Mutations in a helical minibinder against a Knr4/Smi1-like domain-containing protein

The starting design was a 64-residue minibinder that laid its first helix across the target, a Knr4/Smi1-like domain-containing protein. All structures and effects described here were predicted by computer, not measured.

Target sequence: MGKDEIANLLDSMLDKELEDLDSPSDNDWRELEKKFGCQFPKEFKCFIELMSEYVFPGDILNVSSGKTNGNDTIEFIYDYEMKEGFWKKELIPFYSIGNGDYFCLHSKEGQRTGVYFYFHEEHGVTKEADNFEEWLNQLPTYLN

Starting design: RERERRRRALKRRRRLLHLMIYMYIKRITRLVAEGEEENRELIERLIEDLIEAIEEYEEEVEQM

Predicted starting complex, target first:
């Protein structure tokens, strides 16, 4: 699934933002991949590049060099949840529902990572898709 | 202008509630299939959360 196909999918479902954020740099991605010891799927990188152009329910977590003090980045949320006690170290949150639940990637699965959902109630984790492209195709169902 | 921002915020909240409802129905359904008695307390807590989300969703839809 290429960047244009992902953009067409998002266009079909979501309103556009009037202002967007800068895309992550190559260095931002390298630092995040070093932190988690994995490479992210190409489709995930395309999704993060595009997500700031759209109004998502909840919060899609951005990628940065770690110099931001905001709570809207993957690194910040991961470090926060790890410190608060119940987070599994292999789960990389990327989509916050706002109630303590997240869609996540799995660091040990690398570029072929499935997409998982973390439930804060009992710290349960369910697999929602076998890979990121499959999860993108499920978005119309989630966001209907 | 402020009305448009409010309408976008309400639409965003409604879609978030839809997502939550969907995910919670899926989890409850799996837990029942795995063992309703063994998972009863968790199922009941999730049902309470689900009902609250559904009630809020219905209120948001009625205001649109």
């Amino acid at each position: 699934m290429g960047k244009d196909e992902i953009a067409n999918l998002l266009d079909s479902m979501l309103d556009k933002e009037l202002e967007d954020l800068d895309s992550p740099s190559d260095n931002d991605w390298r630092e995040l991949e070093k932190k988690f010891g994995c490479q992210f799927p190409k489709e995930f990188k395309c999704f993060i590049e595009l997500m700031s152009e759209y109004v998502f329910p909840g919060d899609i977590l951005n990628v940065s060099s770690g110099k931001t003090n905001g709570n809207d980045t993957i690194e910040f949320i991961y470090d926060y949840e790890m410190k608060e006690g119940f987070w599994k170290k292999e789960l990389i949150p990327f989509y916050s529902i706002g109630n303590g639940d997240y869609f996540c990637l799995h660091s040990k699965e690398g570029q072929r990572t499935g997409v998982y959902f973390y439930f804060h109630e009992e710290h349960g984790v369910t697999k929602e898709a076998d890979n990121f492209e499959e999860w993108l195709n499920q978005l119309p169902t989630y966001l209907n | 202008r402020e009305r448009e921002r409010r309408r976008r915020a309400l639409k965003r909240r409604r879609r978030l509630l839809h997502l939550m409802i969907y995910m919670y129905i899926k989890r409850i359904t799996r837990l029942v299939a795995e063992g309703e008695e063994e998972n009863r307390e968790l199922i009941e807590r999730l049902i309470e959360d689900l009902i609250e989300a559904i009630e809020e969703y219905e209120e948001e839809v009625e205001q649109m």

Binder Leu19 and Met23 sat in a largely aromatic patch formed by target Tyr95, Ile97, Phe103, Phe117 and Tyr142. On either side, binder Lys11, Arg12 and Lys26 paired with target Asp15, Asp59 and Glu128, respectively. The second helix met the target loop carrying Glu121 and Glu122. All mutations below were in the binder.

Arg15Gln, in the first helix, ranked better than the start and became the current lead. Glutamine kept the hydrogen bond to the backbone of target Met13 and still lay against Pro57 and Leu143, although the bond to the Leu143 backbone was lost. Binder Arg7 gained a salt bridge to target Asp15, while binder Arg14 and Leu19 bonded to the target backbone at Asn144 and Tyr142. The shorter, neutral side chain may have let the helix settle more favorably.

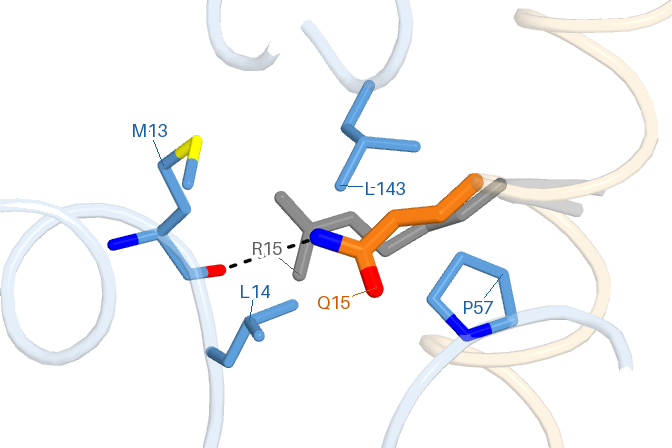
Arg15Gln beside target Met13, Pro57 and Leu143, with the old side chain gray, the new one orange and target residues blue. These views use one predicted model apiece and draw its polar contacts as dashes; the discussion ignores those that don't recur across predictions.

Glu62Ala, in the second helix, left the ranking essentially unchanged and was not kept. Neither side chain made lasting contact with the target.

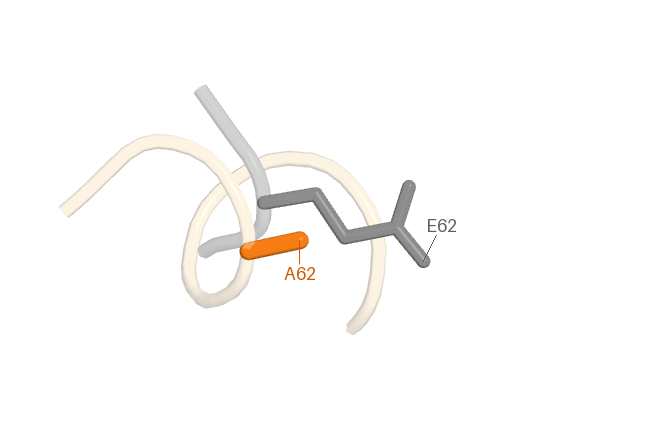
Glu62Ala, with no target residue near enough to be drawn.

A mutant combining Arg12Thr, Leu16Tyr and Leu42Lys ranked about level with the current lead and was set aside. Threonine touched only target Val55, giving up arginine's salt bridge to Asp59 and its bonds to the Phe56 and Gly58 backbone. Tyrosine kept contact with target Ile97, and lysine with Glu122. The lost contacts either mattered little or were offset.

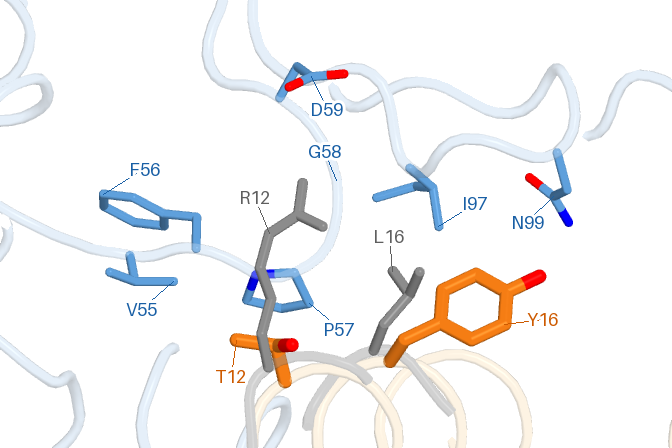
Arg12Thr and Leu16Tyr near target Val55, Pro57, Asp59 and Ile97.

Arg7Lys with Gln15Val was predicted to bind worse, and both were dropped. Lysine did not maintain the salt bridge to target Asp15. Valine still rested on target Pro57 and Leu143 but had no polar group for the Met13 backbone, and binder Arg12 lost its hydrogen bonds to the target backbone. Either mutation could have been responsible.

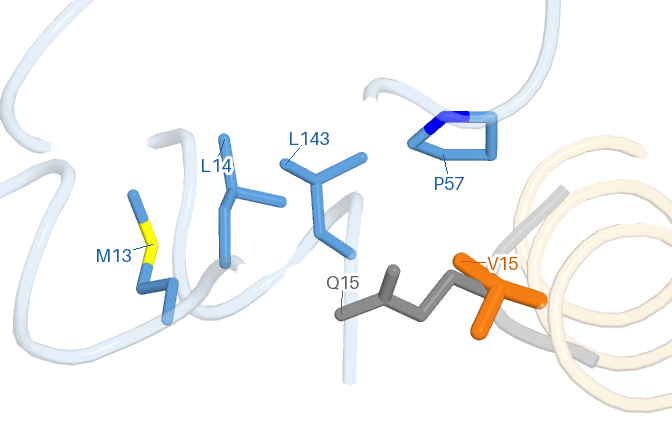
Gln15Val beside target Met13, Pro57 and Leu143.

Together, Gln15Gly, Leu16Trp and Met23Val ranked far worse and were rejected. This mutant could not be placed reliably on the target, so its contacts offered no explanation. Plausibly, glycine destabilized the helix, tryptophan crowded target Pro57 and Ile97, or valine underfilled the aromatic patch.

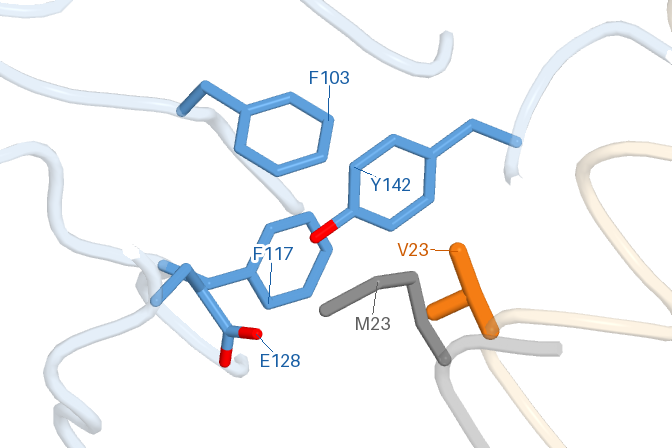
Met23Val with target Phe103, Phe117, Glu128 and Tyr142.

Lys11Asn made no appreciable difference to predicted binding, so lysine stayed. A hydrogen bond replaced the salt bridge to target Asp15, suggesting that a neutral polar partner was sufficient here.

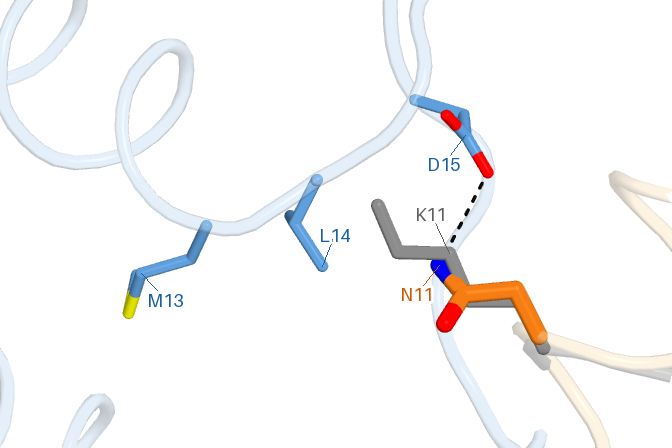
Lys11Asn beside target Met13, Leu14 and Asp15.

The mutant carrying Arg7Tyr, Arg14Asp and Tyr24Gln ranked worse and was discarded. Glutamine preserved tyrosine's hydrogen bond to target Asp101, but the arginines' links to target Asp15 and Asn144 vanished, as did the salt bridge from binder Arg12 to target Asp59. Reducing positive charge near these acidic loops may have been the cost.

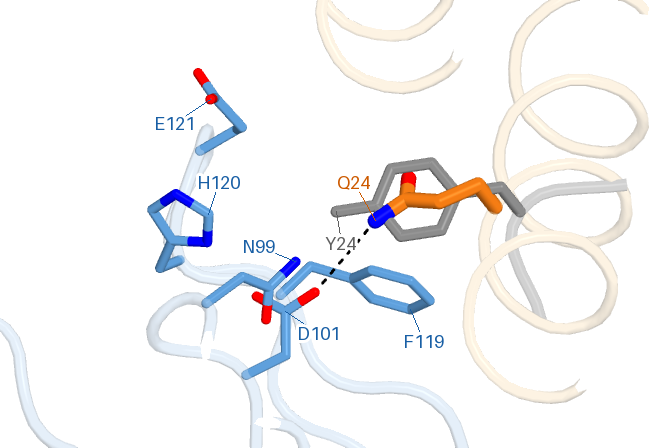
Tyr24Gln near target Asn99, Asp101 and Phe119.

Pairing Arg7Asn with His18Phe also gave worse predicted binding, and the current lead stood. Asparagine lost the salt bridge to target Asp15. Phenylalanine lay against target Tyr142 and Asn144 but could not reproduce histidine's hydrogen bond to the Tyr142 backbone. The effects of the two mutations could not be separated.

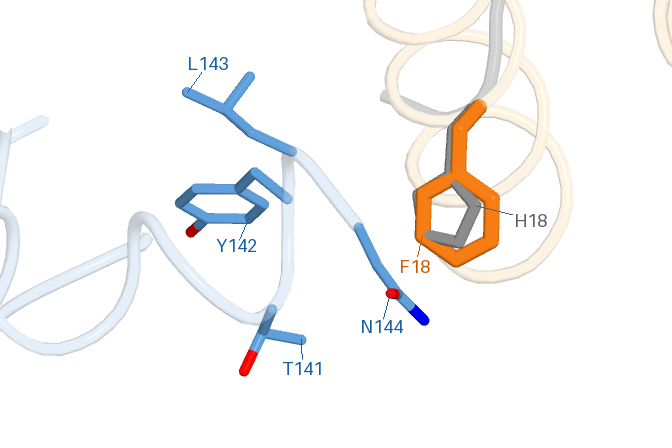
His18Phe beside target Tyr142, Leu143 and Asn144.

Gln15Ala with Arg27Phe ranked worse and was not carried forward. Alanine touched only target Pro57, no longer reaching Met13 or Leu143. Phenylalanine retained arginine's contacts with target Phe119 and Thr126 but not its salt bridge to Glu122. Each mutation thus removed a polar interaction, which may explain the decline.

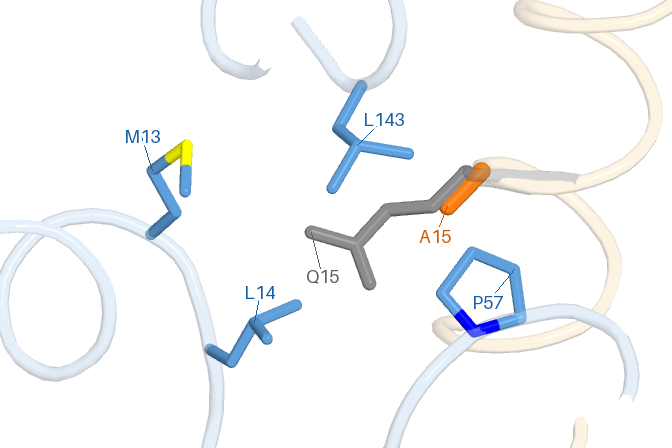
Gln15Ala beside target Met13, Pro57 and Leu143.

With Tyr24Val, the ranking held steady, and tyrosine was retained. Valine gave up both the hydrogen bond to target Asp101 and the contact with Phe119, implying that these contributed little.

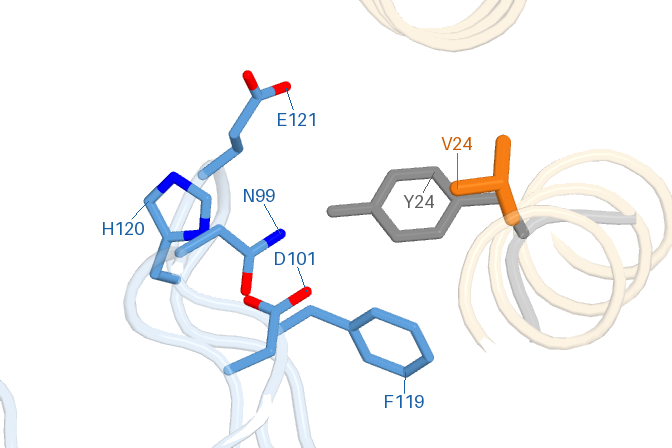
Tyr24Val near target Asn99, Asp101 and Phe119.

Leu19Phe was predicted to bind worse, so leucine remained. The ring met the same target residues as leucine: Tyr95, Ile97, Phe103, Tyr142 and Leu143. Elsewhere, binder Arg14 and Tyr24 lost their hydrogen bonds, and binder Gln15 lost contact with target Leu143. Leucine probably filled this pocket already, so that extra bulk disturbed the seating of the helix.

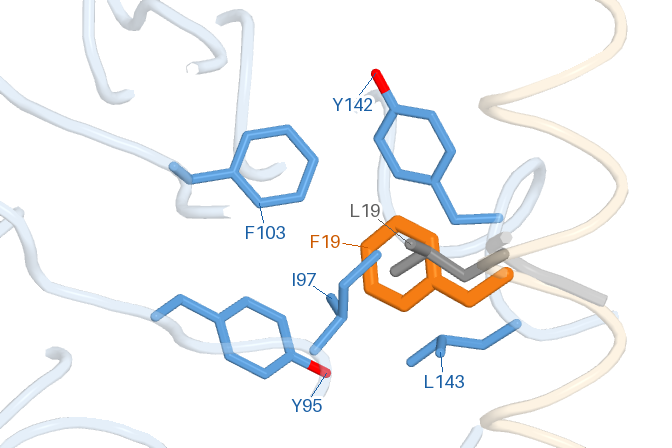
Leu19Phe among target Tyr95, Ile97, Phe103, Tyr142 and Leu143.

Arg12Ile ranked about the same as the current lead and was not kept. Isoleucine lay against target Val55 and Pro57 without arginine's salt bridge to Asp59 or its hydrogen bonds to the Phe56 and Gly58 backbone, suggesting that these were dispensable.

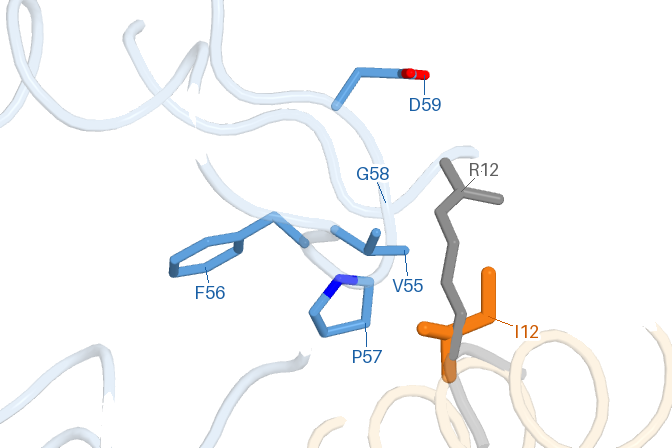
Arg12Ile beside target Val55, Pro57 and Asp59.

Met23Phe with Arg27Gln ranked better, and both joined Gln15 in the current lead. Phenylalanine took methionine's place against target Phe103, Phe117, Glu128 and Tyr142, where a rigid ring of this size may fit its aromatic neighbors more closely. Glutamine stayed against target Phe119 but lost Thr126 and the salt bridge to Glu122, which binder Arg30 took over. Neither mutation was tested alone, so the gain belonged to the pair.

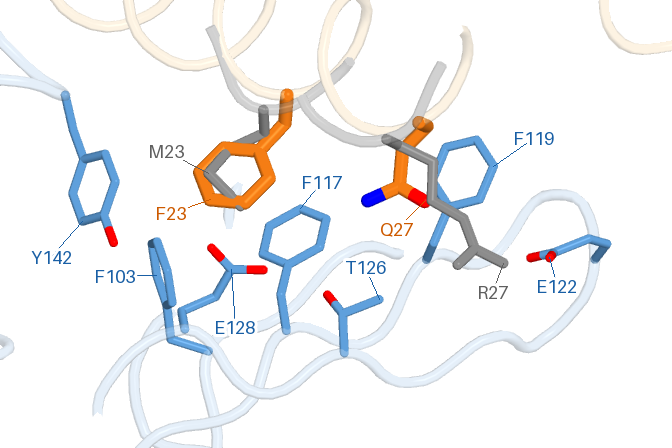
Met23Phe and Arg27Gln near target Phe103, Phe117, Phe119, Glu122 and Tyr142.

His18Ser with Asp49Tyr ranked on a par with the current lead and was not adopted. Serine kept the hydrogen bond to the target backbone at Tyr142 and added one at Asn144, so a small polar residue appeared adequate. Tyrosine removed a like-charge pairing with target Glu121 but only grazed that residue, with no evident benefit.

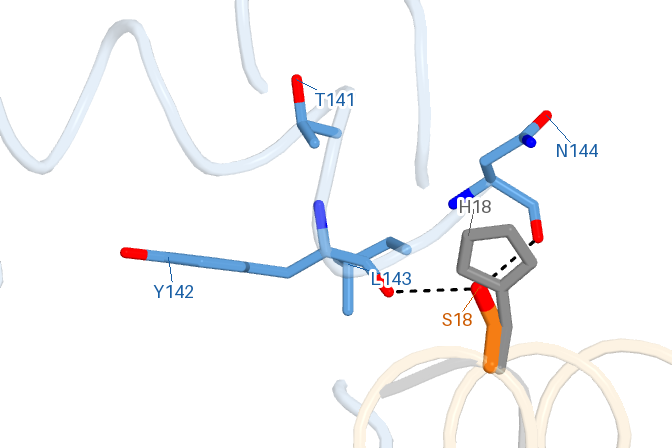
His18Ser beside target Tyr142, Leu143 and Asn144.

The combination of Arg1Ser, Met20Arg and Glu60Val was predicted to bind better and became the current lead. Methionine had only brushed target Ile97 and Asn99, whereas arginine lay along Ile97 and hydrogen bonded to its backbone. Binder Leu16 and Leu19 regained contact with target Ile97 and Tyr95, respectively, and binder Tyr24 bonded to target Asn99. Binder positions 1 and 60 had no persistent target contact, making Met20Arg the likeliest contributor, although it was not isolated.

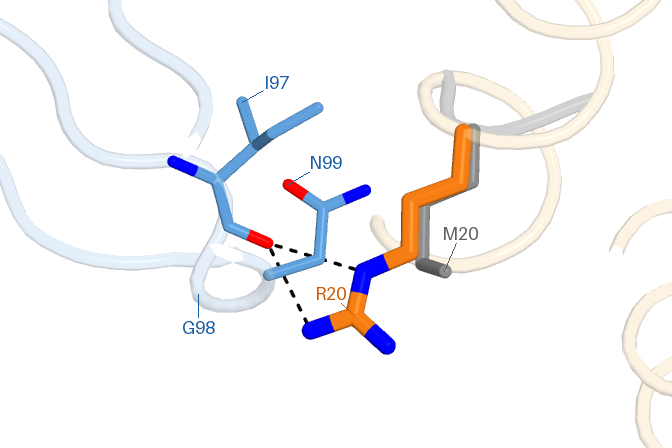
Met20Arg beside target Ile97, Gly98 and Asn99.

Phe23Trp ranked worse and was dropped. Tryptophan met the same target residues, Phe103, Phe117, Glu128 and Tyr142, while binder Tyr24 lost its bond to target Asn99. The contacts explained little, but the larger ring may have exceeded the available space.

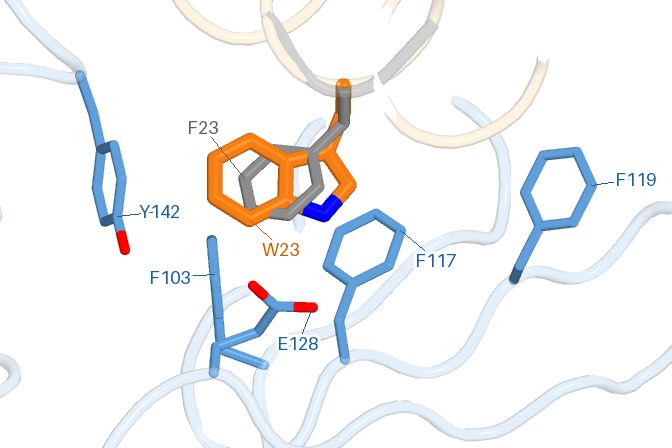
Phe23Trp among target Phe103, Phe117, Glu128 and Tyr142.

The best design overall carried Arg1Ser, Arg15Gln, Met20Arg, Met23Phe, Arg27Gln and Glu60Val. It ranked far better than the start, and its interface was predicted with confidence.

Final design: SERERRRRALKRRRQLLHLRIYFYIKQITRLVAEGEEENRELIERLIEDLIEAIEEYEEVVEQM

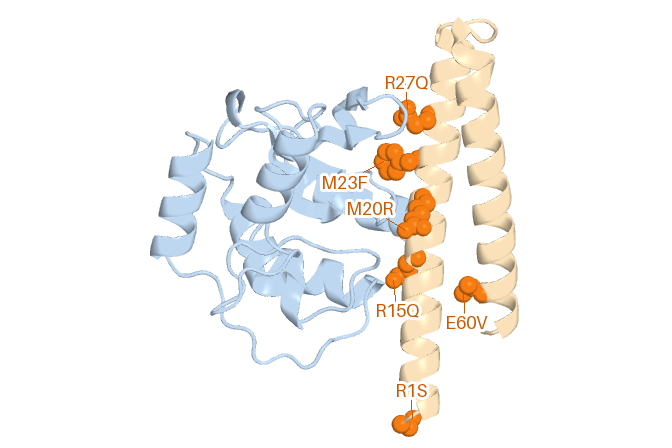
The final complex, with the target pale blue, the binder pale orange and side chains that differ from the start as orange spheres.

Overall, the predictions favored a binder whose first helix filled the target's aromatic patch with leucine at position 19 and phenylalanine at 23, the latter introduced alongside glutamine at 27. Around this core they favored side chains able to hydrogen bond to the target backbone: glutamine at 15 and, less certainly, histidine or serine at 18 and arginine at 20. Arginine at 7, facing target Asp15, appeared worth keeping, although it was never changed alone. Binder positions 11, 12, 24 and 62 tolerated the single replacements tried. The changes to avoid were extra bulk in the core, as with phenylalanine at 19 or tryptophan at 23, and probably small or nonpolar residues at 15.